Student: The target is an archaeal arsenate reductase (glutaredoxin): MRLYHNPRCSKSRQALALLNERDIDFEVYLYLKVGISEDDIDLLSSLDGIIRKNDLEKDSNIDFSDNEEVSKLLKTQPKLLQRPILVLGDKAVIGRPPENILTLLHDA

The starting nanobody is: QVQLVESGGGLVQAGGSLRLSCAASGFTSNKYEVYWYRQAPGKEREWVAAIGRSGRDTRYADSVKGRFTISRDNAKNTVYLQMNSLKPEDTAVYYCNVVAAPYKDTIEEYWGQGTQVTVSA

Here is the predicted structure of the unmutated complex.
């Protein structure tokens, strides 16, 4: 279980707190330092809202329905990744609001 | 006071093996993941391997997959990097990096001083 975390983001910190108080086994994944995991890139590229569009350059002409374009963008500019994200196996949830990550814990 | 001490570096011929250790002291729990990075002279520091808190989740850079194995002993607060089939391009200073989330919404990050690995042709 991996939490894609940005310590400077309040919603990301709230997601971390939710997991910490539950005594569950997870990684704190500092994607801005290590890049987006190659194992997760295809899964993440398929998520609606995965790109922080406000952080794109104004003249960007990105087809957000094309997962290959989204994948290339995330590999080259990990800062554009929406956060927090909880990844569990082949499932991922954007924590906006942060409590949404808890849906992966209920998915029995 | 948290301290990280890398050990196990040295000089080895190509094809040889080394086992690096990262001994972590001052932690009160195993709520931390560990990363290995390396830096060759004149190059940027690059990620090598990672291990999660339980020791079950491991990841490797493509350049070391199948040759390096990361493991941890939580009873000893020590992480190991077994490096097999070493190549001259593996020559670097190897650093362990710990990311801990000990309390609520805070993280703590620590770096060791590094251990030199030199692989001769």

Where does it sit?

Tutor: Numbering each chain sequentially, the site covers the target's strand at E27 to Y29, neighboring F26 and L30, and helices carrying R13 to E21, K33 and V34. All structures and binding effects here come from computer prediction, not measurement.

Student: What does E33Q, in the binder's CDR1, do?

Tutor: Predicted affinity increases. Glutamine keeps the glutamate's packing and backbone hydrogen bond at target V28, but no longer lies against target E27. Removing a negative charge beside that acid plausibly helps. Binder Y35 and Y37 also gain contact with target K33. This mutant becomes the parent sequence, the baseline for comparison.

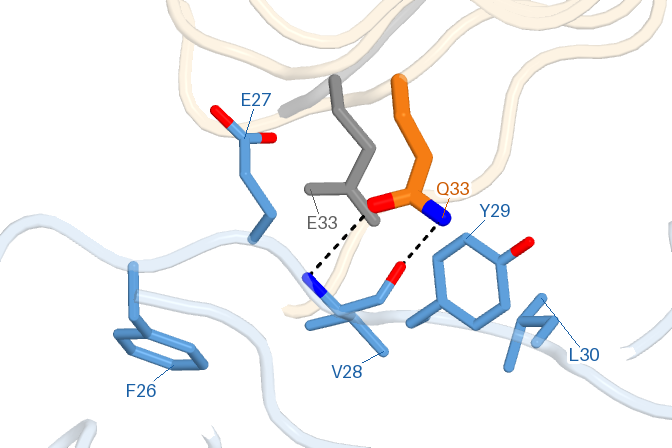
E33Q near target E27 and V28, with the old side chain gray, the new one orange and target residues blue. Only one of the repeated predictions is pictured each time, with dashes for its possible hydrogen bonds; a bond that most other predictions lack is treated as absent in the text.

Student: What about D57K in CDR2?

Tutor: It is a poorer predicted binder. In the parent sequence, the aspartate forms a salt bridge with target R2. Lysine cannot pair with arginine and only grazes target M1, which may explain the loss. D57 stays.

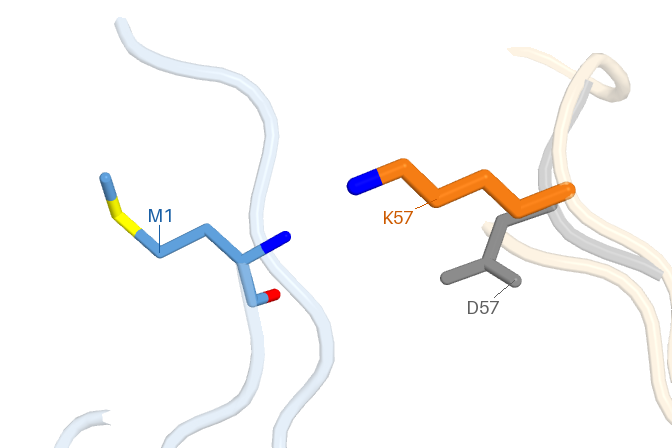
D57K near target M1, with the old binder laid onto the new pose.

Student: And V99A in CDR3?

Tutor: The calculation disfavors it. Valine packs against target L30, while alanine hardly reaches it. The shorter side chain probably leaves a hydrophobic contact unfilled, so valine remains.

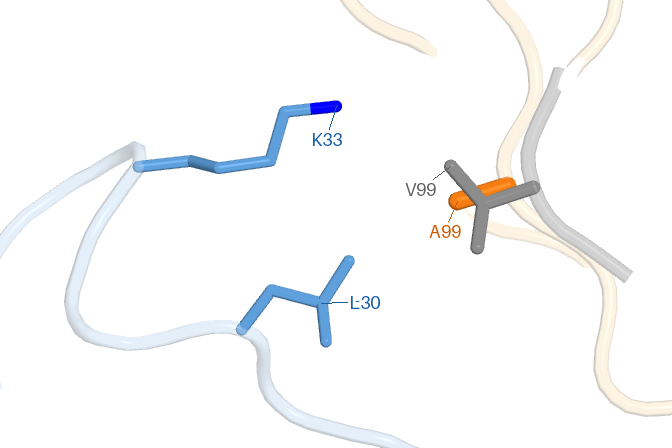
V99A beside target L30 and K33.

Student: How does Y103T, in the same loop, fare?

Tutor: It is a predicted loss and is dropped. Both residues merely brush target N20, so their own contacts do not explain it. Elsewhere, binder Y35 and Y37 lose contacts with target K33, hinting at an indirect effect.

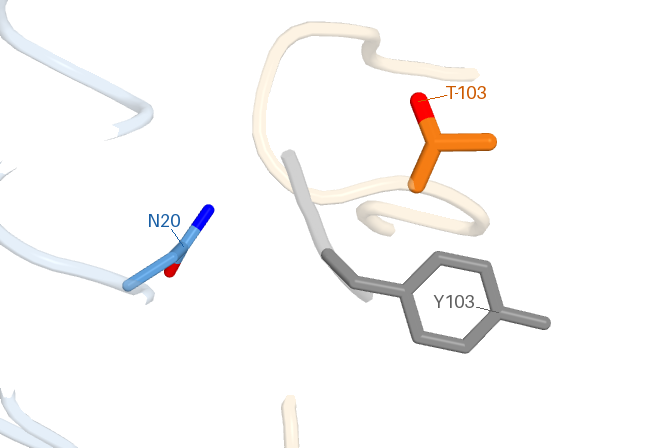
Y103T beside target N20.

Student: What happens with A101F, also in CDR3?

Tutor: This mutant is expected to be a stronger binder. Alanine packs on target L16, whereas phenylalanine lies against V28, where a broad nonpolar ring seems well suited. Binder K104 also settles against target A17, adding a hydrogen bond between their backbones. F101 joins Q33 in the parent sequence.

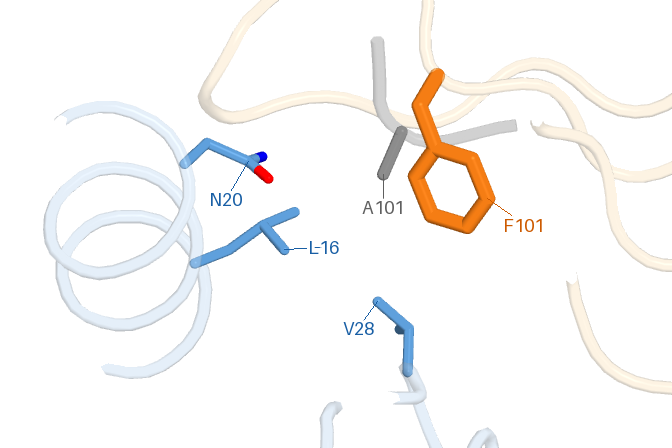
A101F among target L16, N20 and V28.

Student: And T106Y, further along CDR3?

Tutor: Predicted affinity decreases, so threonine stays. The ring makes no more than the threonine's glancing contact with target L16. Meanwhile binder Y35 leaves target L30, K33 and V34 for hydrogen bonds with E27 and V28, possibly a poor trade.

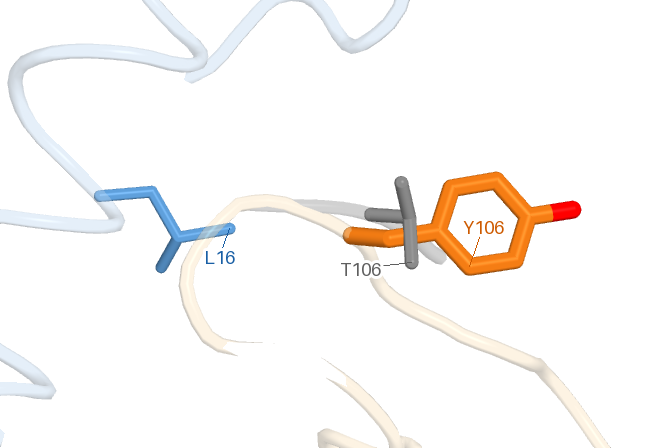
T106Y beside target L16.

Student: What does the neighboring D105Q do?

Tutor: It is disfavored by the calculation. Aspartate packs against target R13, and glutamine extends that contact to A17. However, the negative charge beside the arginine disappears, as does the backbone hydrogen bond between binder K104 and target A17. Either could matter.

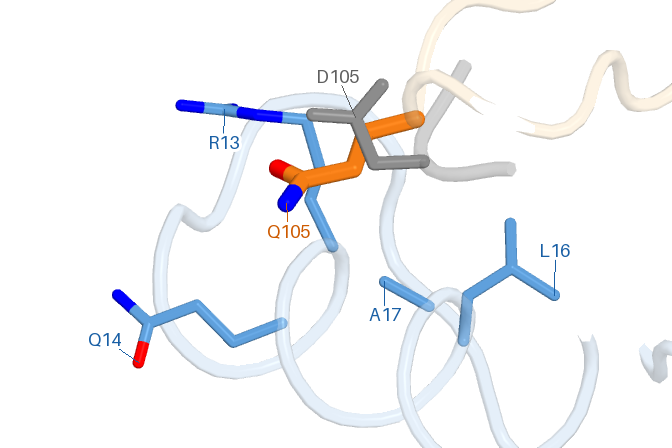
D105Q near target R13 and A17.

Student: And D105Y?

Tutor: That is a large predicted loss. Tyrosine spreads over target R13, Q14 and A17, yet the same charge and backbone bond are gone. Both replacements touch more of the helix and fare worse, suggesting that a short, acidic residue fits here. D105 is retained.

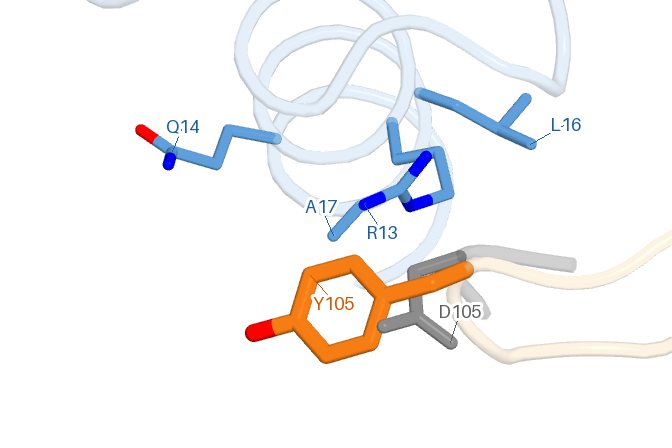
D105Y near target R13, Q14 and A17.

Student: What about R53G in CDR2?

Tutor: The model expects a weaker binder. Arginine's side chain hydrogen-bonds to the backbone of target F26. Glycine loses that bond, keeping only the one from its own backbone to target E27. Binder K104 also loses contacts with target A17 and E21. The change is discarded.

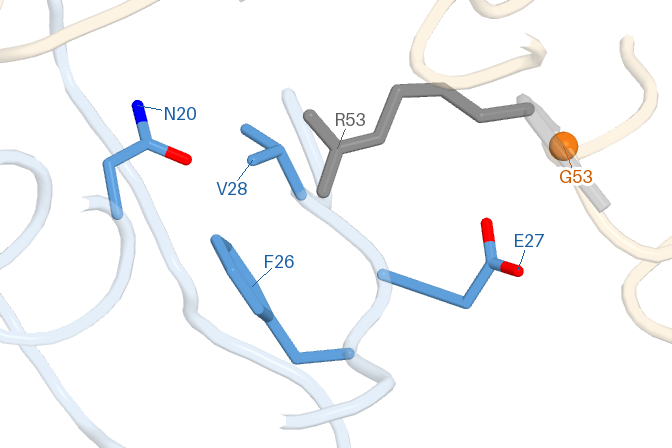
R53G near target F26 and E27.

Student: How does G52P, next door, compare?

Tutor: Predicted affinity is about the same. Glycine skims target E27, while proline packs against D25 in a shifted pose. Binder Y35 moves from target L30, K33 and V34 to E27 and Y29, and binder Y37 picks up V34. These exchanges may cancel out, and the parent sequence keeps glycine.

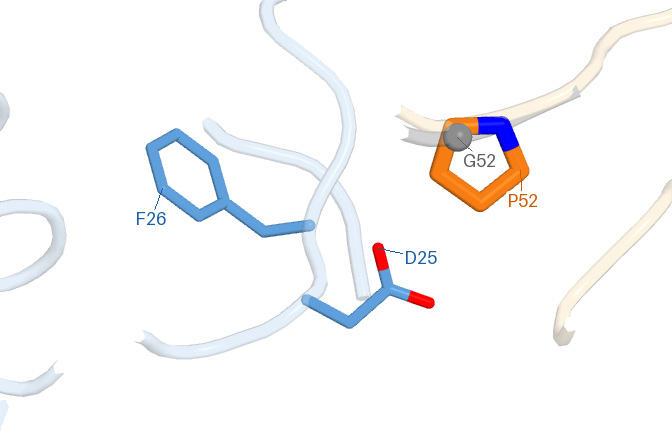
G52P near target D25 and F26, with the old binder laid onto the new pose.

Student: And R53I?

Tutor: It is a poorer predicted binder, so arginine remains. Like glycine, isoleucine keeps the backbone bond to target E27 but loses the bond to F26, and binder K104 again loses contacts. The position seems to need arginine's reach and hydrogen-bond donors rather than mere bulk.

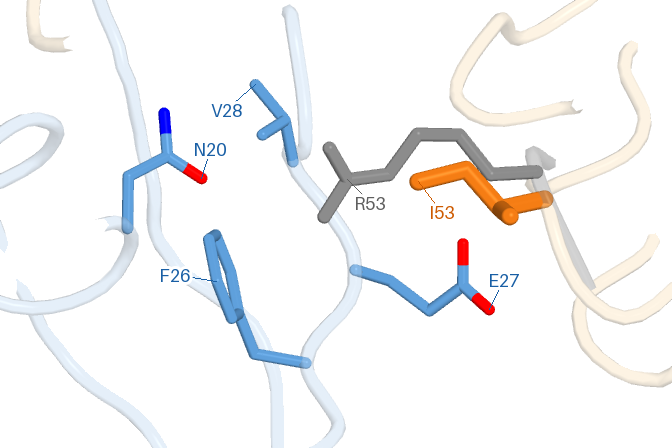
R53I near target F26 and E27.

Student: Back in CDR3, what does F101R do?

Tutor: Predicted affinity decreases sharply, and F101 stays. Arginine still packs on target V28, adding contact with F26 and a hydrogen bond to N20. But binder R53 loses its bond to target F26. A charge may sit badly on this largely nonpolar patch, especially with R53 nearby.

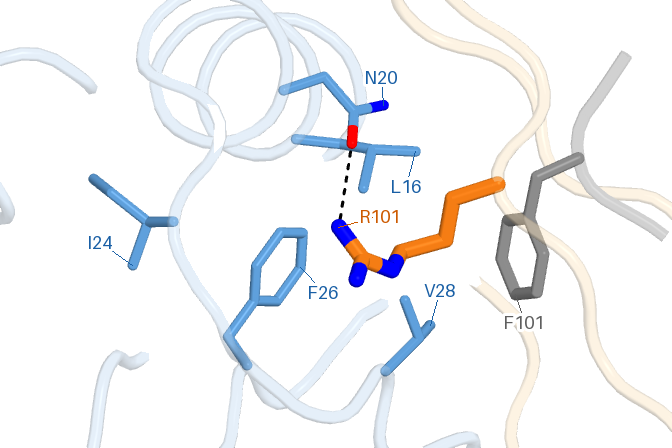
F101R among target N20, F26 and V28.

Student: What about I107T in that loop?

Tutor: The calculation favors it, and it enters the parent sequence. Threonine packs on target P7 just as isoleucine does, while a salt bridge between binder K65 and target E38 disappears. The contacts do not explain the gain, though a smaller, more polar side chain evidently suffices.

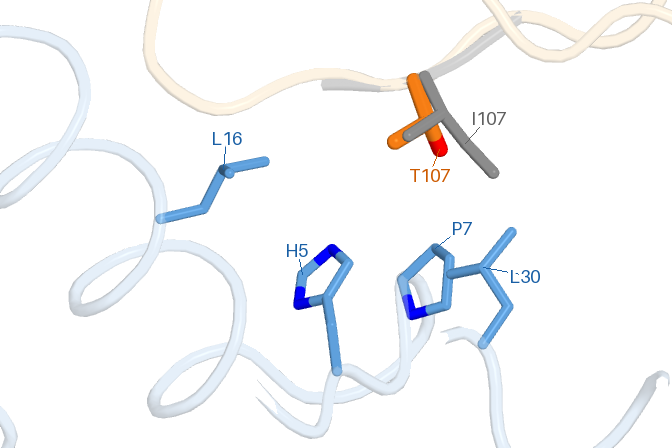
I107T near target H5, P7 and L30.

Student: And Y35F in CDR1?

Tutor: It is expected to bind more weakly, so tyrosine stays. Tyrosine rests on target L30, K33 and V34, whereas phenylalanine lies against E27. Binder R53 and S54 lose their hydrogen bonds to that glutamate, although binder R59 gains a salt bridge with it. The hydroxyl may help position the ring, but no hydrogen bond from it to the target is apparent in the parent sequence.

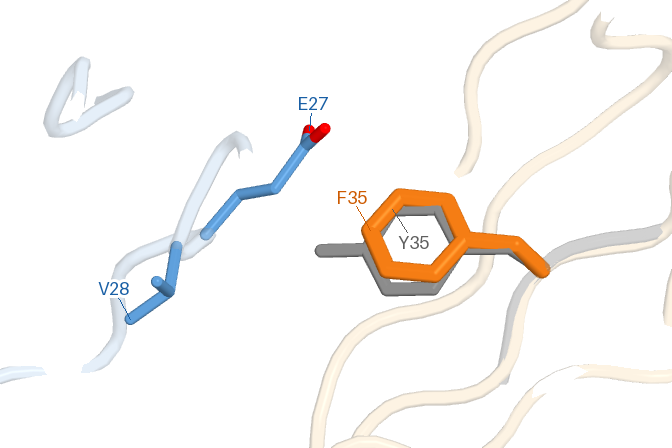
Y35F near target E27 and V28, with the old binder laid onto the new pose.

Student: How does G55S in CDR2 fare?

Tutor: It is a predicted gain and is carried forward. Neither residue has a steady target contact, so the effect is presumably indirect. Binder R59 gains a salt bridge with target E27, while binder Y37 loses contact with K33. Serine might restrict the loop's flexibility, but that is conjecture.

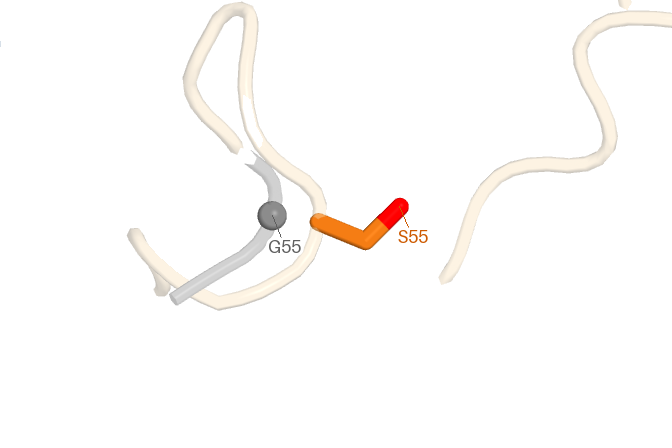
G55S, with no target residue close enough to be drawn.

Student: And K104P in CDR3?

Tutor: Predicted affinity is essentially unchanged, so lysine stays. Proline preserves the packing on target A17 and E21 and the bond from its backbone to N20. It gives up the salt bridge with E21 but gains a backbone hydrogen bond with A17. Backbone placement may matter more here than charge.

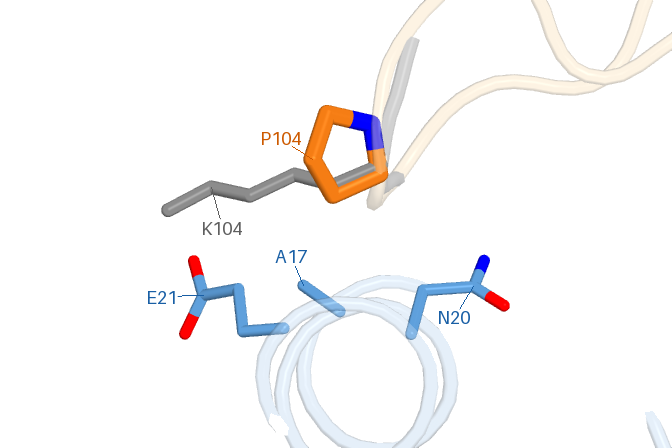
K104P beside target A17, N20 and E21.

Student: Which design comes out best overall?

Tutor: The one combining E33Q, G55S, A101F and I107T. It is a far better predicted binder than the start, with a confidently modelled interface. Its sequence is: QVQLVESGGGLVQAGGSLRLSCAASGFTSNKYQVYWYRQAPGKEREWVAAIGRSSRDTRYADSVKGRFTISRDNAKNTVYLQMNSLKPEDTAVYYCNVVAFPYKDTTEEYWGQGTQVTVSA

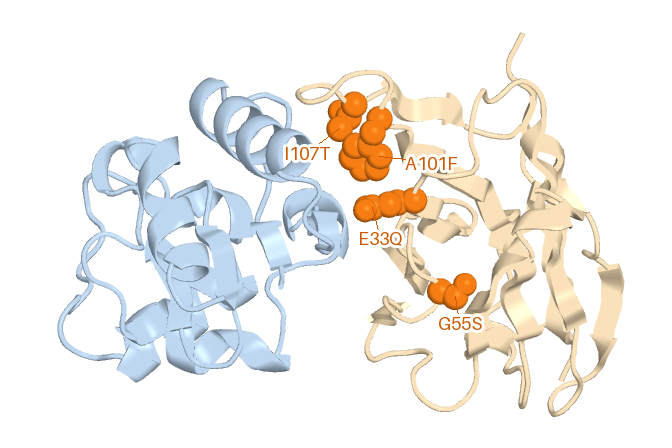
The final complex, with the target pale blue, the binder pale orange and side chains that differ from the start as orange spheres.

Student: So what does this target want from a binder?

Tutor: The predictions favor nonpolar or aromatic packing in the middle: binder F101 on target V28, V99 on L30, and Y35 across L30, K33 and V34. Along the target's backbone, they favor hydrogen bonds from neutral Q33 to V28 and long R53 to F26.

Around that center, they favor short, acidic D105 by target R13, modest T107 on P7, and serine at binder position 55. Binder R59 and E109 form salt bridges with target E27 and K33, though neither is varied here.

They disfavor positive charge at binder positions 57 and 101, shrinking V99 or Y103, larger residues at 105 and 106, and losing R53's side chain or Y35's hydroxyl. Touching more of the target does not by itself raise predicted affinity.